# Mutating a helical minibinder against an alphaproteobacterial terminase

Target, a terminase from Alphaproteobacteria (possibly a single domain): MTRLSEMPQATQAGILCNDPQFQKFAATKSGFRGGQFTAQAAAEYLRTTCKIKSRRDLNTDTDAQTNFNALQTEFDAWRGKIASQR

Starting binder, 66 residues: SEADLKRLAKKLKKIVADKGLTDKERLKALMAAEKEVFTVGGASADWQALDDQVSQAIKETLKKMQ

This is the structural model for those sequences.
Amino acid sequence: MTRLSEMPQATQAGILCNDPQFQKFAATKSGFRGGQFTAQAAAEYLRTTCKIKSRRDLNTDTDAQTNFNALQTEFDAWRGKIASQR
Amino acid sequence: SEADLKRLAKKLKKIVADKGLTDKERLKALMAAEKEVFTVGGASADWQALDDQVSQAIKETLKKMQ
């Protein structure tokens, strides 16, 4: 229960939307070029990408879970790219 | 409802501030609060802000447990 990967996906998604790196990733993918991209904006991006209306849907909707898994993979790859560019 | 929003916001503050809870106990209480938000919460901006605050508290608690 203490590892993030063992938590319900809805809980994981909420934590992710509060991650500054994920917020930056979501802003980049959304084409946002302005100032700060908020946790609420990242949550909207996540809901749109996973095709859900609420994070709780990630606990029960297998299509949403598949979309969330793909999103996490894309974010991990993005994090690897920015680390290698230093 | 707005009454539910105020009740859950106060509950979150209490869980975060309660120095008598271990990190494991706090995490359990926060995840229960998250479930309440999913059950009674709406889609308004105020509910989304509370949802974000619960998620942030869970994140911080997990960080302390590592």
């Amino acid at each position: 229960m203490t590892r993030l990967s063992e938590m319900p996906q809805a809980t994981q998604a909420g934590i992710l939307c509060n991650d500054p790196q994920f917020q930056k990733f979501a802003a980049t993918k959304s084409g946002f070029r302005g100032g700060q991209f908020t946790a609420q904006a990242a949550a909207e991006y996540l809901r749109t990408t996973c095709k859900i209306k609420s994070r709780r849907d990630l606990n029960t909707d297998t299509d949403a879970q598949t979309n969330f898994n793909a999103l996490q993979t894309e974010f991990d790859a993005w994090r690897g790219k920015i680390a290698s560019q230093r | 409802s707005e009454a539910d929003l105020k009740r859950l916001a106060k509950k979150l503050k209490k869980i975060v501030a309660d120095k008598g809870l271990t990190d494991k106990e706090r995490l359990k209480a926060l995840m229960a609060a998250e479930k309440e938000v999913f059950t009674v919460g709406g889609a308004s901006a105020d509910w989304q802000a509370l949802d974000d605050q619960v998620s942030q508290a869970i994140k911080e608690t997990l960080k302390k447990m590592q």

The site has two main parts. One is a target helix carrying Ala10, Thr11, Gly14, Ile15 and Asn18, with Met7 in the loop before it. The other is a basic patch formed by Arg47, Lys53, Arg55 and Arg56. The starting binder meets them with its second and third helices.

All structures and binding outcomes here come from computational prediction, not from measurement. Each design is built on, and compared with, the best one so far, called the baseline.

## 1. Q48N

Swapping in Q48N is predicted to make a stronger binder. Gln48, on binder helix 3, only grazes target Arg47. The shorter Asn48 rests against that arginine and hydrogen-bonds to the backbone of target Lys53, which suggests that its amide is better placed. Elsewhere, binder Ala43 gains contact with target Lys53 and binder Leu62 with target Ile15, while the losses include the salt bridge from binder Asp51 to target Arg55. Q48N is carried forward.

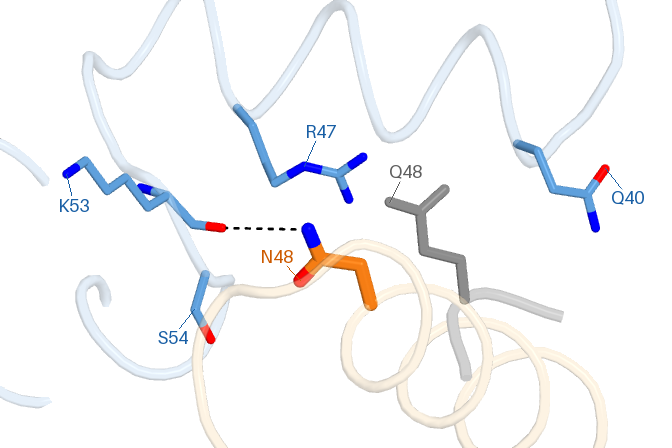
Q48N near target Arg47 and Lys53, with the old side chain gray, the new one orange and target residues blue. Dashes in these pictures mark polar contacts in a single prediction; a bond that most other predictions lack is treated as absent in the text.

## 2. S55W+K59V

The predicted effect of S55W+K59V on binding is strongly unfavorable. Binder Ser55, on helix 3, lies against target Gly14 and hydrogen-bonds to target Arg55. Tryptophan spreads over target Thr11, Gly14 and Ile15 without that bond, and binder Glu34 loses its hold on target Thr11 and Arg55. Binder Val59 touches target Asn18, as the lysine does. Crowding by the indole is plausible, though the two mutations are not separated.

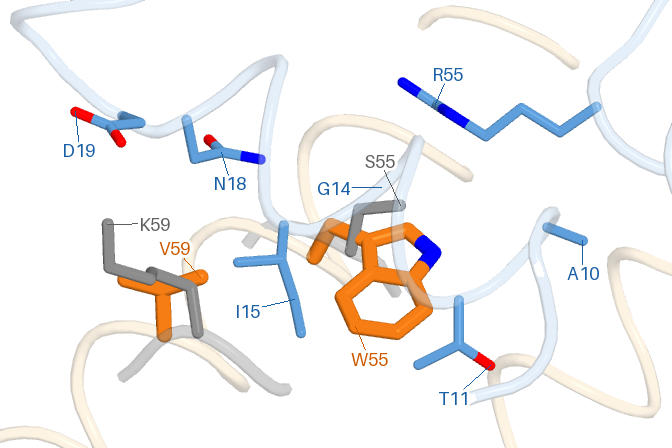
S55W+K59V with target Thr11, Gly14, Ile15, Asn18 and Arg55.

## 3. Q56S+L62K

Taken as a pair, Q56S+L62K appears to disfavor binding heavily in the model. In the baseline, binder Gln56 hardly reaches target Asn18, while binder Leu62 sits against target Met7 and Ile15. The variant cannot be placed reliably, so its contacts are unknown. A charge on that nonpolar patch is a likely cost, but Q56S may contribute.

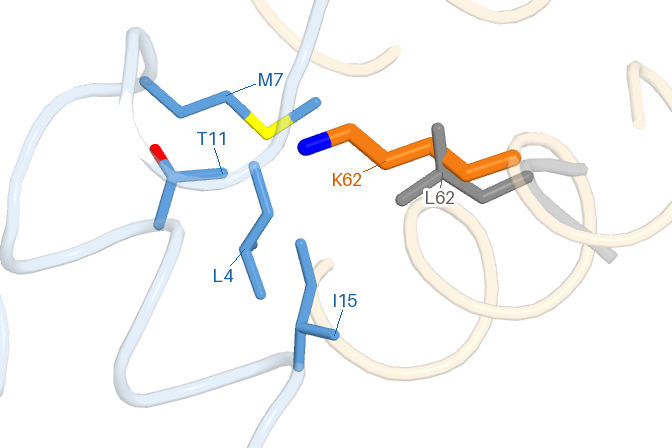
L62K laid onto the baseline pose, beside target Met7 and Ile15.

## 4. E34N+N48Y

After E34N+N48Y, the binder is expected to show a large loss in affinity. Glu34, on binder helix 2, hydrogen-bonds to target Thr11 and pairs with target Arg55, while binder Asn48 holds the backbone of target Lys53. No dependable pose emerges for the variant. Asparagine may be too short at 34, and tyrosine may be unable to copy the amide's bond at 48.

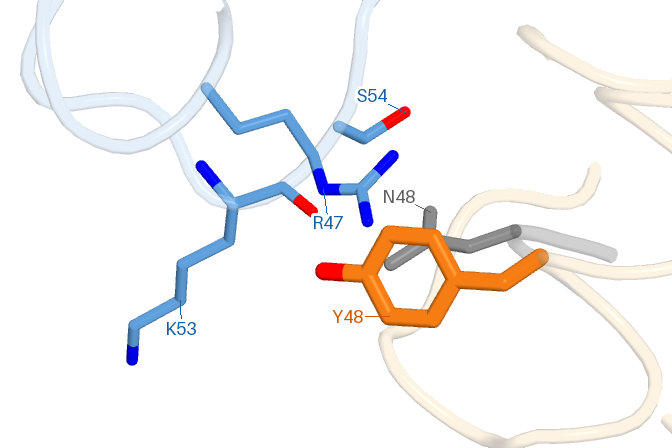
N48Y superimposed on the baseline pose, near target Arg47, Lys53 and Ser54.

## 5. E34Q

Put simply, E34Q is predicted to make the binder stick much more tightly. Binder Gln34 keeps glutamate's length and its hydrogen bond to target Thr11, but gives up the salt bridge to target Arg55. That arginine now pairs with binder Asp51 and Asp52. Removing a competing charge from helix 2 may free it to settle on the acids of helix 3. E34Q joins Q48N in the baseline.

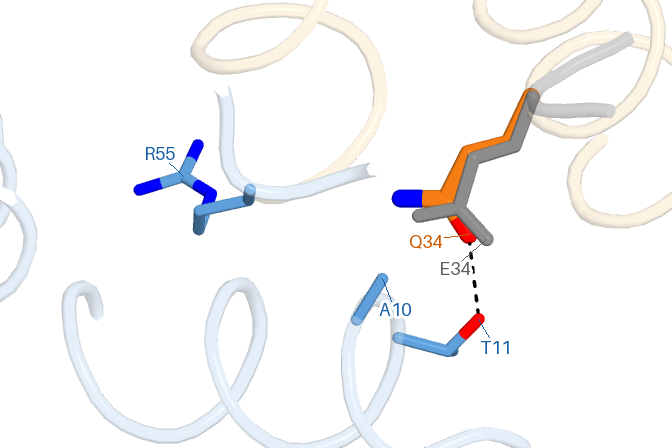
E34Q with target Ala10, Thr11 and Arg55.

## 6. D52E+S55H

For D52E+S55H, predicted affinity is sharply down. In the baseline, binder Asp52 forms a salt bridge with target Arg55, and binder Ser55 fits against target Gly14. The variant's placement is too uncertain to read contacts from. Both replacements are larger, so either could disturb the close fit of helix 3.

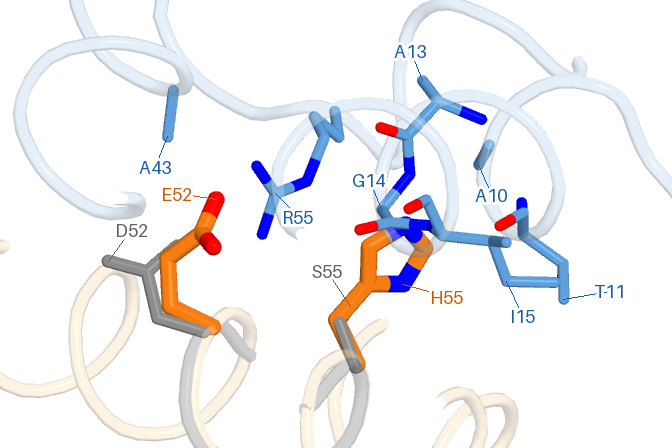
D52E+S55H laid onto the baseline pose, near target Gly14, Ala43 and Arg55.

## 7. D52I+Q56I

Swapping in D52I+Q56I leaves a far weaker binder in the prediction. Binder position 52 trades its salt bridge with target Arg55 for contact with target Cys17, and binder Ile56 settles against target Asn18. The pose shifts, moving binder Asn48 from target Arg47 and Lys53 to target Gln40. The added nonpolar contact seems a poor exchange for the polar links lost.

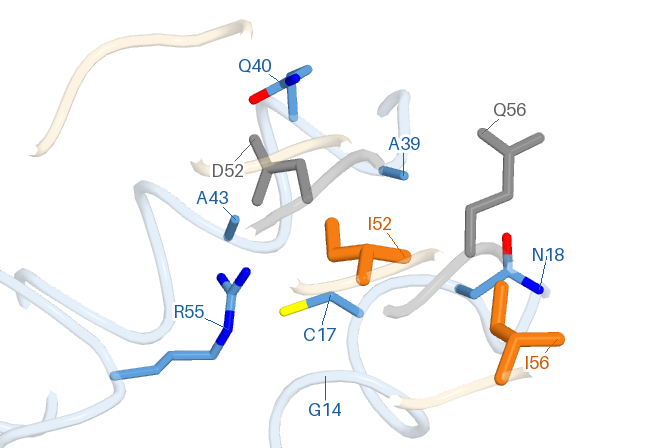
D52I+Q56I with target Cys17, Asn18, Gln40 and Arg55.

## 8. K14A+K59Y

The computed effect of K14A+K59Y on binding is favorable. Binder position 14, on helix 1, has no consistent target contact as either residue. On helix 3, binder Lys59 touches target Asn18, whereas Tyr59 covers both target Asn18 and Asp19. The broad ring offers the more direct explanation, but an indirect effect of alanine cannot be excluded. Both mutations enter the baseline.

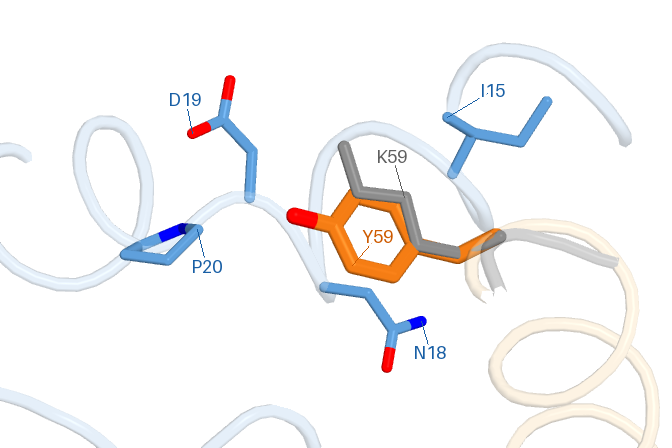
K59Y with target Ile15, Asn18, Asp19 and Pro20.

## 9. G42P

Taken on its own, G42P appears to strongly disfavor binding in the model. Gly42, in the binder loop between helices 2 and 3, brushes target Ser54 and Arg56, and proline brushes only the latter. Binder Val40 and Trp47 gain contacts with target Arg56, but binder Ala43 leaves target Lys53 and binder Asn48 leaves target Arg47. Proline's restricted backbone probably reshapes the loop.

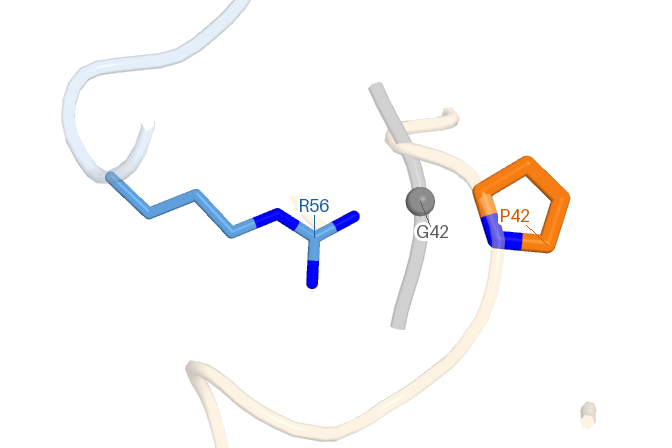
G42P beside target Arg56.

## 10. F38Y

After F38Y, predicted affinity is about level with the baseline. Either ring, on binder helix 2, lies against target Ala10 and Arg56, and the backbone hydrogen bond to that arginine persists. The added hydroxyl finds no evident partner. The baseline keeps Phe38.

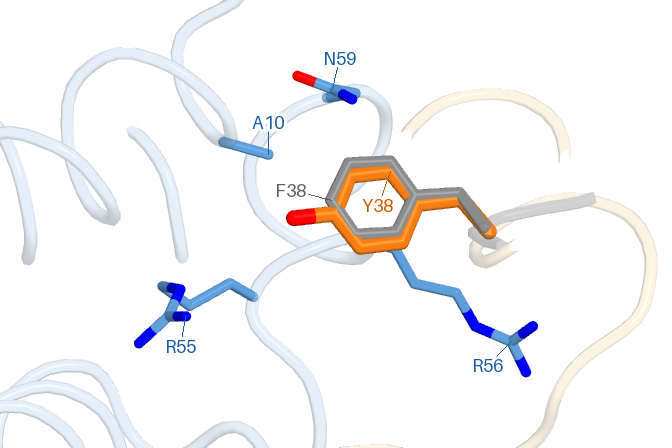
F38Y with target Ala10, Arg55, Arg56 and Asn59.

## 11. I58W

In short, I58W is predicted to make the binder hold on much less tightly. Ile58, on binder helix 3, contacts target Ile15, while tryptophan reaches target Met7 instead. Binder Met31 and Leu62 both lose that methionine, and binder Gln34 loses its packing against target Thr11. The large ring seems to displace neighbors that already fit.

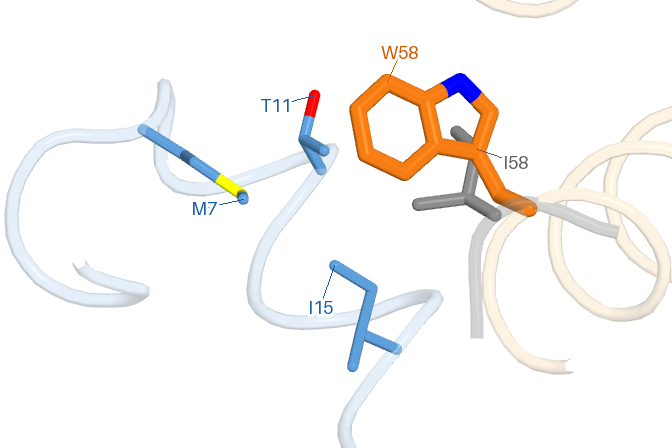
I58W with target Met7, Thr11 and Ile15.

## 12. D52A+S55E

D52A+S55E registers a steep drop in computed affinity. Binder Ala52 cannot keep aspartate's salt bridge and scarcely reaches target Arg55. Binder Glu55 stays against target Gly14 and replaces serine's hydrogen bond to the arginine with a salt bridge. Relocating the acid apparently does not compensate, perhaps because glutamate is too large there.

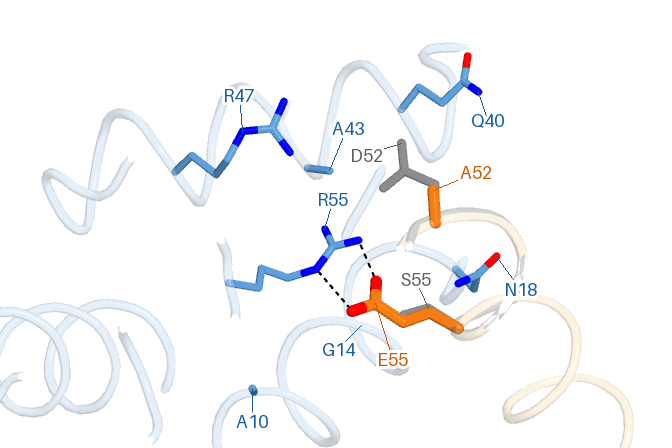
D52A+S55E with target Gly14, Arg47 and Arg55.

## 13. S55H

Swapping in S55H alone is predicted to leave a much weaker binder. Histidine still meets target Gly14 but lacks serine's hydrogen bond to target Arg55. Binder Met31 loses target Met7, and the loop's backbone bonding to target Arg56 moves from binder Gly41 to Val40 and Gly42. This mutation could therefore account for the loss in design 6, although D52E remains untested alone.

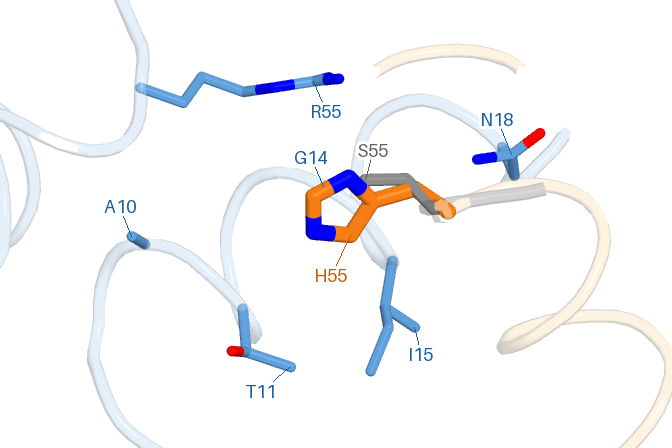
S55H with target Thr11, Gly14, Ile15 and Arg55.

## 14. G41W

The modelled effect of G41W on binding is unfavorable. Gly41, in the binder loop, makes a backbone hydrogen bond to target Arg56. Tryptophan lies against target Ser54 and Arg56, but that bond disappears, as does the contact between binder Ala43 and target Lys53. The loop's shape may matter more than added surface.

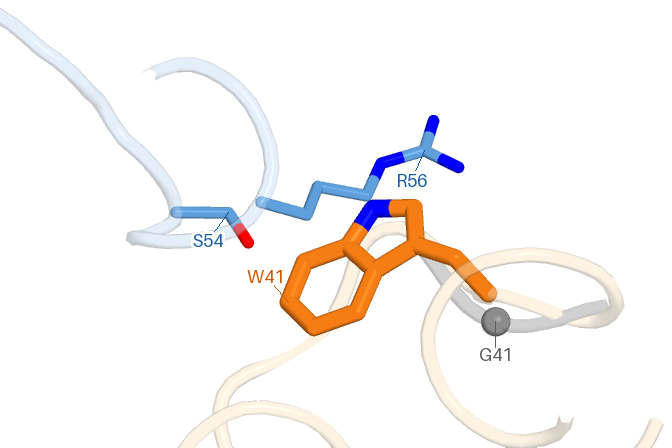
G41W beside target Ser54 and Arg56.

## 15. L27Y

By itself, L27Y appears to weaken predicted binding. Leu27, on binder helix 2, only skims target Met7. Tyrosine makes fuller contact, but binder Met31 moves from that methionine to target Thr11. As with I58W, a new ring seems to reach target Met7 at the expense of an existing partner.

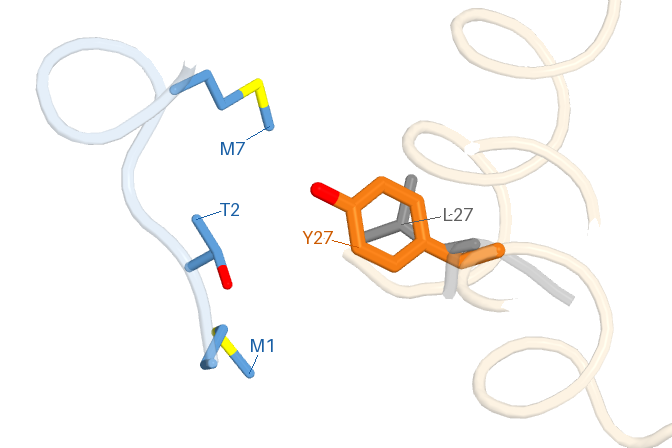
L27Y with target Met1, Thr2 and Met7.

## 16. S55L

After S55L, the binder is expected to fall far below the baseline in affinity. Leucine touches target Thr11 and Gly14 but cannot make serine's hydrogen bond to target Arg55, and binder Gln34 no longer rests against the threonine. Extra bulk and the missing hydroxyl may both contribute, as with the other replacements of binder Ser55.

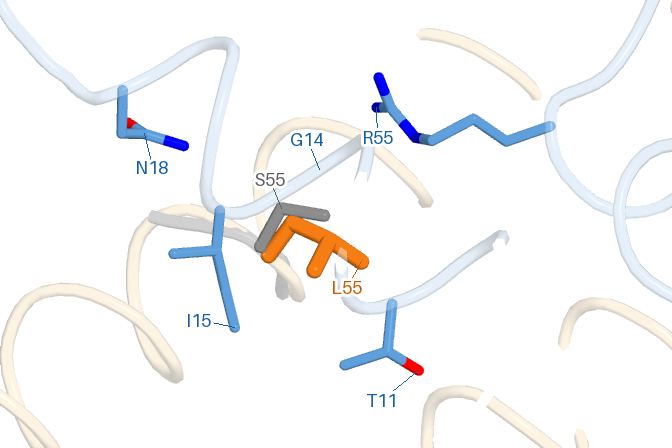
S55L with target Thr11, Gly14 and Arg55.

## 17. G41L

Put simply, G41L loosens the predicted hold on the target. Leucine barely reaches target Arg56, and glycine's backbone hydrogen bond to it is lost. Tryptophan loses the same bond, which suggests that it depends on a conformation or close approach that suits glycine.

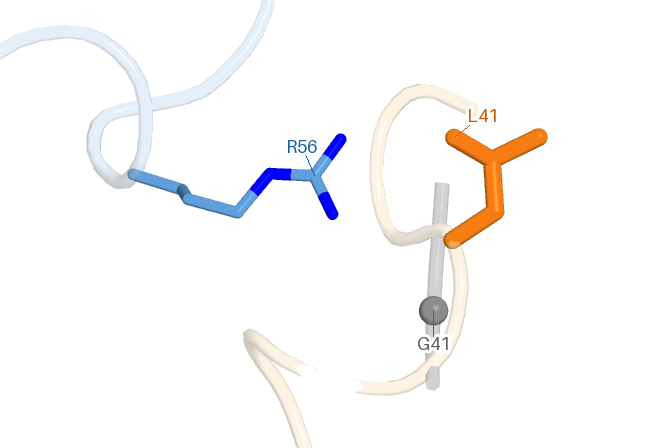
G41L beside target Arg56.

## The final design

The best design is design 8, which carries K14A+E34Q+Q48N+K59Y. It is predicted to bind far better than the starting binder, and its interface is modelled with confidence.

Final sequence: SEADLKRLAKKLKAIVADKGLTDKERLKALMAAQKEVFTVGGASADWNALDDQVSQAIYETLKKMQ

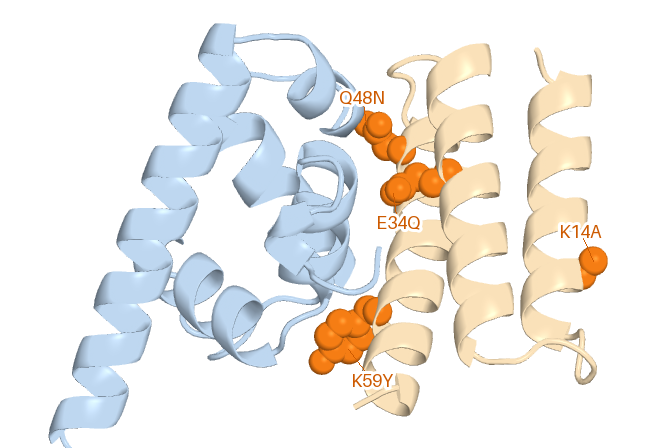
The whole final complex, with the target pale blue, the binder pale orange and the side chains that differ from the start as orange spheres.

## What this target wants from a binder

Around target Arg55, the predictions favor aspartates at binder positions 51 and 52, with a neutral glutamine at 34 bonding to target Thr11. Binder position 55 does best as serine, which fits against target Gly14 and hydrogen-bonds to the arginine. Every design with a larger residue there fares far worse.

Along the rest of the basic patch, they favor a short amide at binder position 48 for the backbone of target Lys53, phenylalanine or tyrosine at 38 against target Ala10 and Arg56, and glycines at loop positions 41 and 42. Binder Met31, Ile58 and Leu62 supply nonpolar cover for target Met7 and Ile15. Binder Tyr59 lies over target Asn18 and Asp19, though its benefit is seen only together with K14A.

The predictions argue against large rings at binder positions 27 and 58, bulk at 41 and proline at 42. Paired mutations also caution against a charge at 62 or removing the acid at 52. Overall, they favor well-placed polar groups and side chains that leave their neighbors' contacts intact.